# Designing a minibinder against a DUF424 family protein

The target is a DUF424 family protein from the TACK group.

Target sequence: MACDEASRKQGFYVKVHCANDQVLVAACDAELLGKAIRTKGGLDIYVSERFYGGSLMTPEDALEAMKSATSLNLMGNRIVNLALSSKIGHPDSVMVVGGVAHLILIHV

Starting binder: QKKKKWVALGSIKDKKARKKVLKKIKKKLKKFADDEDEDLTDFVKDLLKAIKKDPLVEIMFIQHEIQNKFDIDALFKFNQILASVVANQ

Predicted complex (target, then binder):
Amino acid sequence: MACDEASRKQGFYVKVHCANDQVLVAACDAELLGKAIRTKGGLDIYVSERFYGGSLMTPEDALEAMKSATSLNLMGNRIVNLALSSKIGHPDSVMVVGGVAHLILIHV
Amino acid sequence: QKKKKWVALGSIKDKKARKKVLKKIKKKLKKFADDEDEDLTDFVKDLLKAIKKDPLVEIMFIQHEIQNKFDIDALFKFNQILASVVANQ
């Protein structure tokens, strides 16, 4: 049965990192976890399981986690679009790395 | 014009402004690294010497290396430096 595949196409991996009153939510499109994104110039950025590899979440749960964060590190076209659609961040702040949207926001 | 809650790494579009931001970040990182940890100091100094690419990409690689190789407390301190520099531009 393909329940896990459907969840991955709709879901996100979300890991919450906490220290000193700071809450960083690291989230990526589920299908990106563990992959390398090749940048121009040959350097790779890894969607590392250590940093992004938390709980598999629905869009609704991922969004709730993002709203509780003091900083966000979002990797993937779907998670970035989810954030923008909920007025988290701004399209002008999105970086595109190897064809993949990346959004880093820090609350001040 | 919106909420001023978030500082975004990608918001600096002008190439000349990006160079100024990177220069300020490098200066603050050297001081931070010297004050905190000898291993972090050496790592930051070597990384700053090796990366000679687009300033935004350089900052992004530094952040990713810290998040992958040091503890989360180091990453939060780096993020505070980054936000301070970006917010003042």

All structures here are computer models, and every effect on binding is predicted from them rather than measured.

Trial 1. The changes are F70→L, L75→R and L82→I. Loop residue F70 grazes target R50, while L75 and L82, in the binder's fourth helix, rest on target F51 and I106. Predicted binding worsens, and the starting design remains the current lead. No reliable pose emerges. A charge beside F51 may be costly, but the three effects cannot be separated.

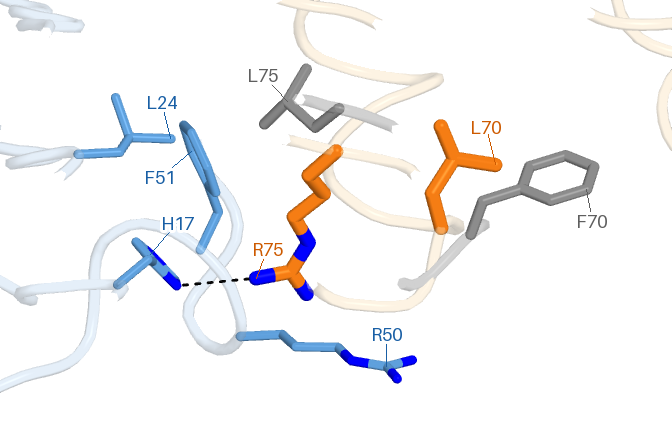
L75→R and F70→L near target H17, L24, R50 and F51, with old side chains gray, new ones orange and target residues blue. Each close-up shows one of several predicted models, with close polar atoms joined by dashes; only those that persist from model to model count as bonds in the text.

Trial 2. Next come K5→R and F61→V. K5, in the binder's first strand, hydrogen-bonds backbone to backbone with target V108; F61, in the third helix, covers target L43 and I45. Predicted affinity is maintained, and neither change is kept. R5 preserves the bond and adds packing against V108, while the smaller V61 reaches only I45.

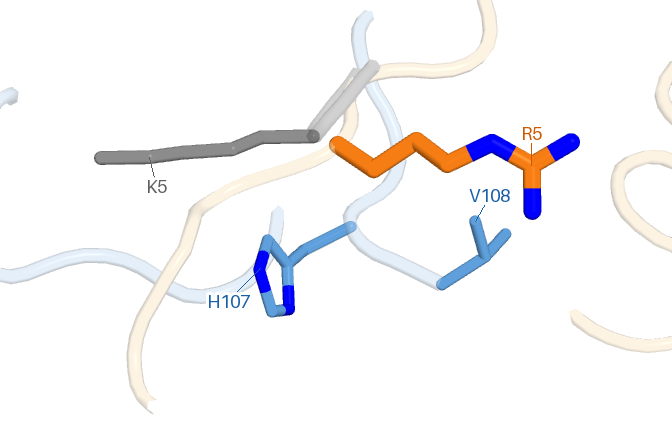
K5→R beside target H107 and V108.

Trial 3. K5→E reverses the charge of the residue paired with target V108. Binding is expected to stay level with the current lead, which stands. E5 makes the same backbone bond, which probably explains why charge matters little here.

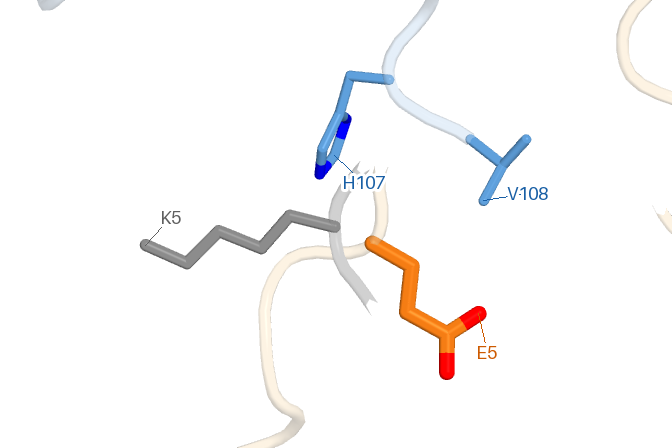
K5→E beside target H107 and V108.

Trial 4. F61→E and F76→G replace two aromatic rings, one against target L43 and I45, the other reaching from the fourth helix to target A19, Q22 and L24. The modelled grip is looser, and the pair is dropped. The pose is uncertain, but both changes remove nonpolar surface, and glycine may also destabilize the helix.

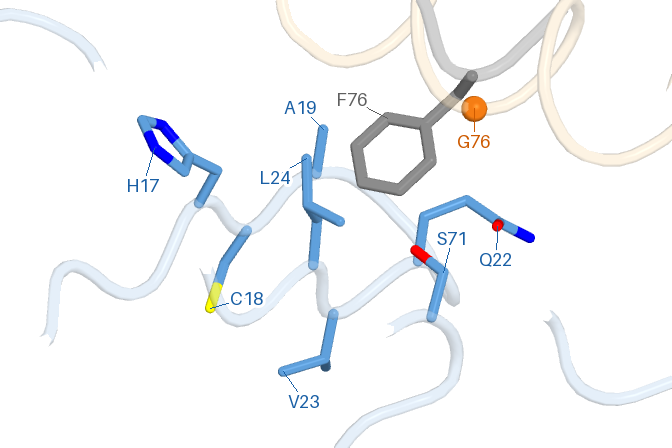
F76→G near target H17, A19, Q22 and L24.

Trial 5. Q67→I and N68→W alter the third helix. Q67 touches target F51 and hydrogen-bonds to N73; N68 bonds to target S48 and, through a backbone link, R50. The changes lower predicted affinity and are discarded. No dependable pose results, possibly because neither replacement can reproduce an amide's hydrogen bonds.

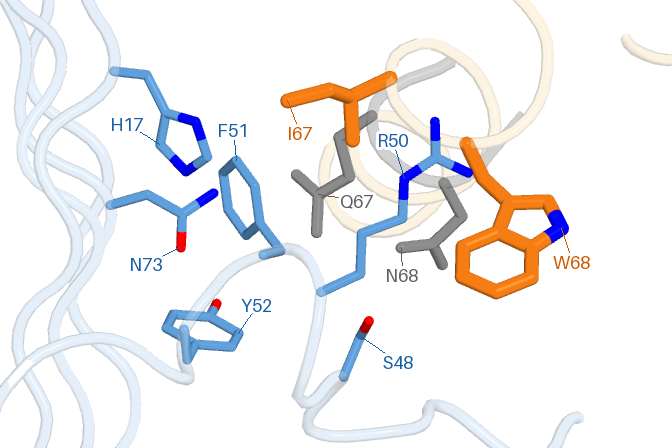
Q67→I and N68→W near target S48, R50, F51 and N73.

Trial 6. K4→R alters a loop residue with no lasting target contact, and L75→K replaces the leucine on target F51. Binding is predicted to worsen, so the current lead stays. Again the pose is unresolved. Both variants with a positive charge at 75 fare poorly, suggesting a nonpolar preference, though neither isolates it.

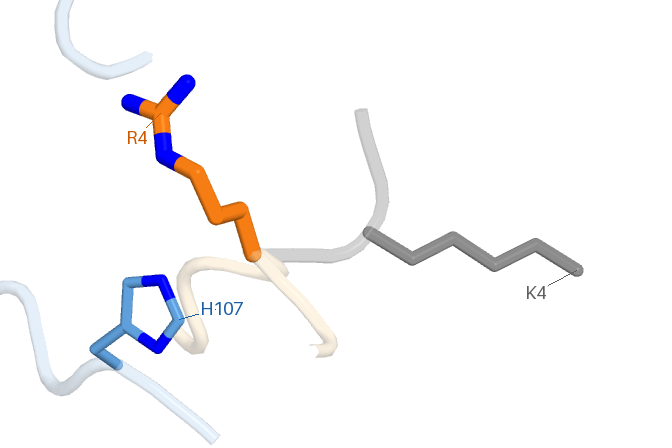
K4→R near target H107, with the variant laid onto the earlier design's pose.

Trial 7. The changes are K4→S, A8→S and V57→E. Neither K4 nor third-helix V57 steadily touches the target, and loop residue A8 only brushes target S93, I104 and L105. Predicted affinity rises greatly, and this becomes the current lead. S8 hydrogen-bonds to the backbone of target I104, E57 bonds to and packs against T39, and S4 grazes H107. Binder V7 gains packing on target I106, while W6 loses L72 and L9 loses M95. The new hydrogen bonds plausibly help, but no single change can take the credit.

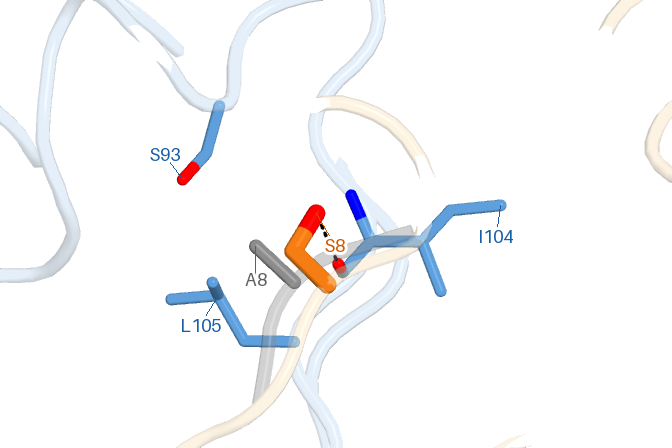
A8→S beside target S93, I104 and L105.

Trial 8. S8→N enlarges the residue bonded to the backbone of target I104. Binding is expected to fall below the current lead, so serine stays. N8 retains the bond and adds packing on target S93 and L105. These contacts do not explain the loss, though space beside the target strand may be tight.

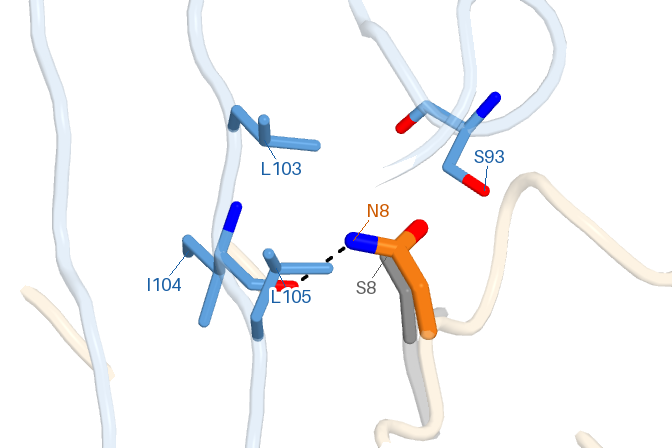
S8→N among target S93, L103, I104 and L105.

Trial 9. E57→Q and M60→I change the third helix, where E57 bonds to target T39 and M60 lies against target M95, V97 and H102. The predicted grip is neither tighter nor looser, and the current lead stands. Q57 only skims T39, while I60 still covers M95 and V97. The T39 bond therefore looks dispensable in this pairing.

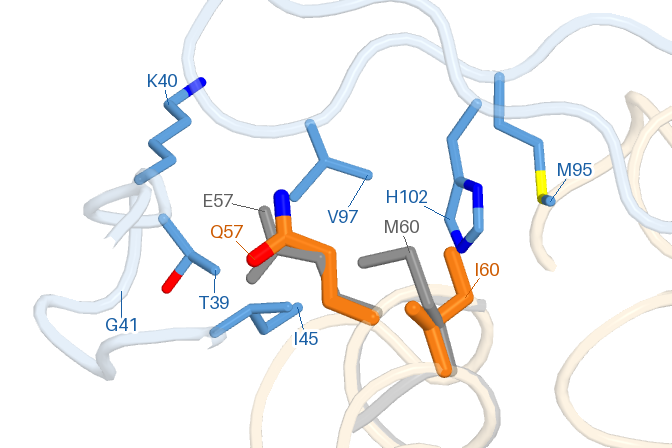
M60→I and E57→Q near target T39, M95, V97 and H102.

Trial 10. L56→V, E57→R and F61→Y alter third-helix residues touching target M95, T39 and the L43/I45 pair, respectively. Together they reduce predicted affinity and are set aside. Y61 keeps its packing and bonds to T39, but V56 hardly reaches M95 and R57 leaves T39. Thinner packing or the charge reversal, near target K40, could be responsible.

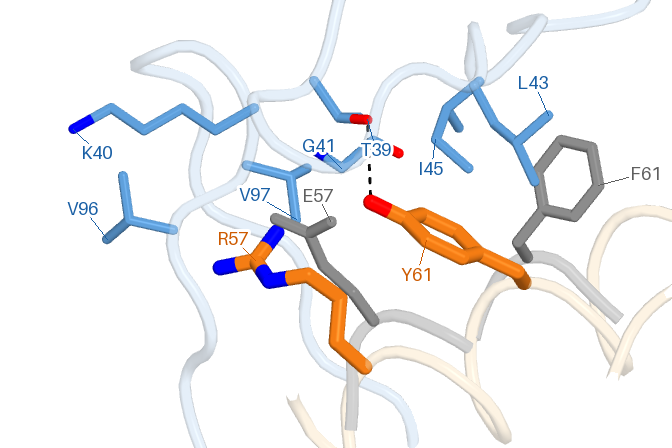
F61→Y and E57→R near target T39, K40, L43 and I45.

Trial 11. A83→G removes a fourth-helix methyl group that rests on target I106. Predicted binding improves, giving a new current lead. G83 scarcely touches I106 and V108, and binder K13 and Q67 lose packing on target D92 and a bond to R50, respectively. The contacts do not explain the gain; perhaps the helix settles more comfortably.

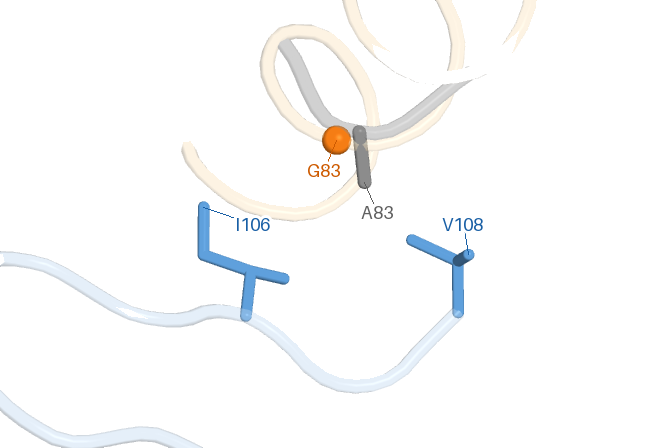
A83→G beside target I106 and V108.

Trial 12. S11→A removes a hydroxyl from a loop residue lightly touching target D92 and S93. Predicted affinity decreases, so S11 stays. A11 makes the same faint contacts, leaving the cause unclear, although serine may better suit these polar neighbours.

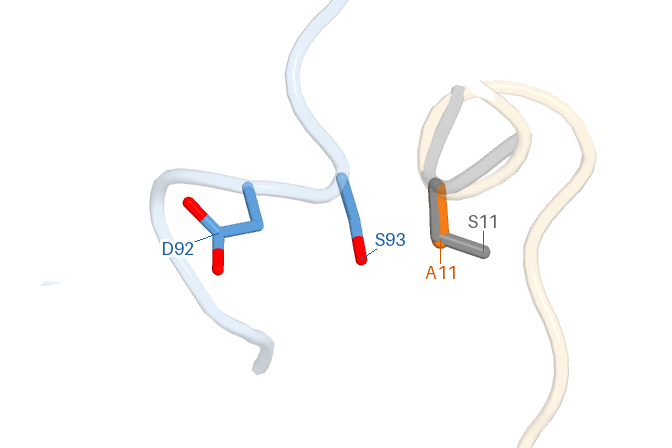
S11→A beside target D92 and S93.

Trial 13. K53→G strips a loop side chain that packs on target G41 and L43 and bonds to the G41 backbone. Binding is expected to match the current lead, which is retained. G53 has no lasting contact, while binder E57 gains packing on target K40. The lysine's contacts appear expendable.

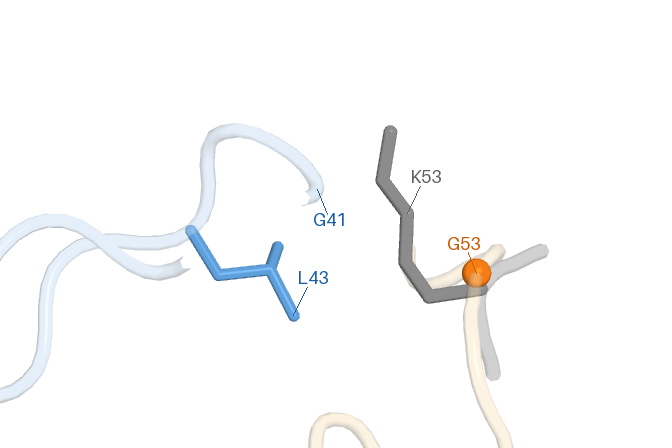
K53→G beside target G41 and L43.

Trial 14. M60→D places an acid where methionine meets target M95, V97 and H102. The modelled grip is far looser, and the change is rejected. D60 bonds to H102 but loses the packing, and binder E57 loses its bond to target T39. Since isoleucine is tolerated in trial 9, the likely problem is a short, charged group on a largely nonpolar patch.

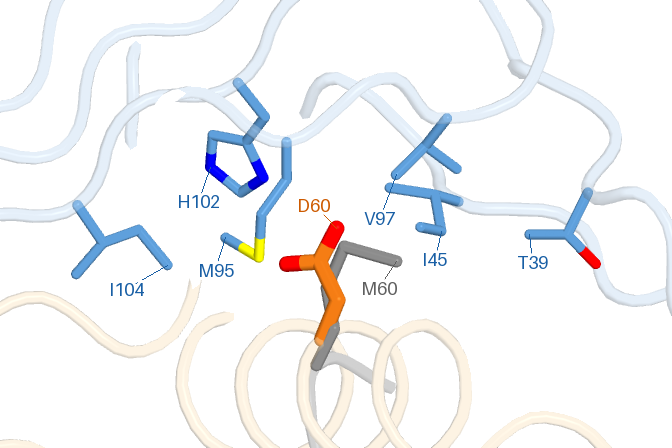
M60→D among target I45, M95, V97, H102 and I104.

Trial 15. K5→R returns at the residue paired with target V108, alongside N79→L, where a fourth-helix asparagine lies on target I106. The pair raises predicted affinity and becomes the current lead. Both contacts persist, and binder S11 gains a hydrogen bond to target S93. Leucine's better match to nonpolar I106 is a plausible cause, given the earlier tolerance at position 5, but it is not tested alone.

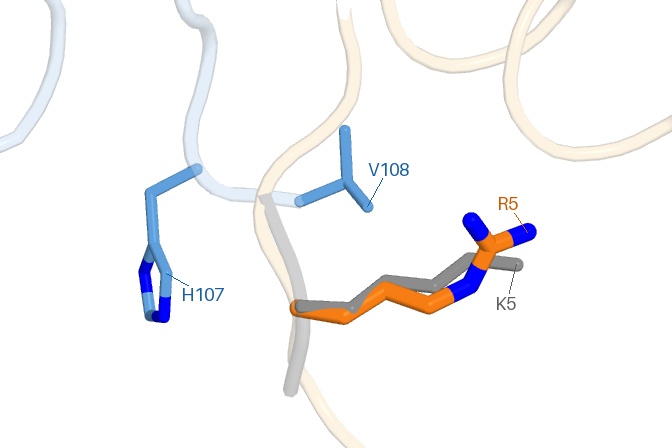
K5→R beside target H107 and V108.

Trial 16. The changes are G10→A, Q67→F and A87→S. Loop residue G10 brushes target D92, S93 and M95; Q67 touches F51 and bonds to N73; fourth-helix A87 grazes V108. Predicted binding worsens, and the current lead stands. F67 packs on target H17, R50 and F51 but lacks the N73 bond. A10 presses on S93, S87 still grazes V108, and binder S8 and S11 lose their bonds to S93. The added packing may not repay the lost hydrogen bonds.

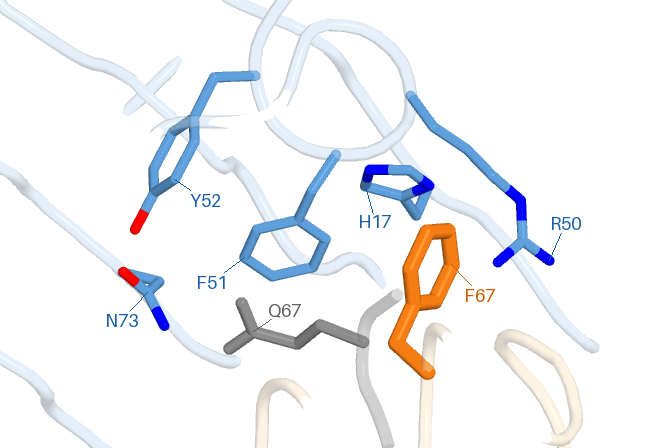
Q67→F among target H17, R50, F51, Y52 and N73.

The best design comes from trial 15 and carries K4→S, K5→R, A8→S, V57→E, N79→L and A83→G. It is predicted to bind far better than the start, in a confidently modelled pose.

Final binder: QKKSRWVSLGSIKDKKARKKVLKKIKKKLKKFADDEDEDLTDFVKDLLKAIKKDPLEEIMFIQHEIQNKFDIDALFKFLQILGSVVANQ

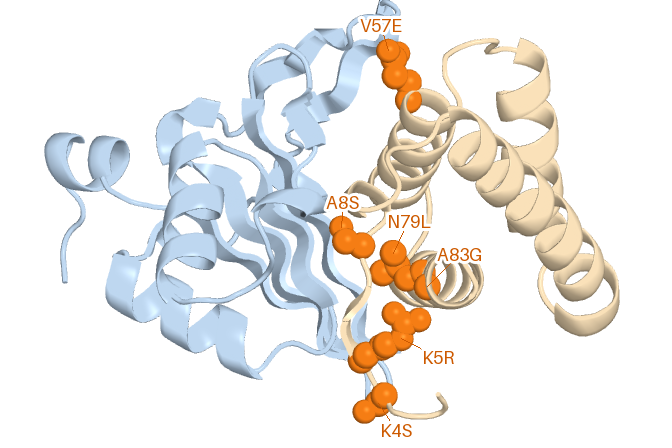
The final complex, with the target pale blue, the binder pale orange and side chains that differ from the start as orange spheres.

The predictions favor a binder that pairs residues 5 and 7 with the target strand at V108 and I106, with W6 packed alongside. Position 5 accepts either charge. Serine is favored at 8 and 11, near target I104 and S93, and glycine at 83.

On the binder's helices, the predictions favor nonpolar side chains at 60 against target V97, at 61 against L43 and I45, at 75 and 76 against F51 and L24, and at 79 and 82 against I106. Polar H64, Q67 and N68 supply hydrogen bonds to target H102, N73 and S48, while position 57 takes glutamate or glutamine near T39.

The clearest things to avoid are aspartate at 60, asparagine at 8 and alanine at 11. Evidence from combined changes also argues against charge at 61 or 75, glycine at 76, and nonpolar replacements at 67 and 68.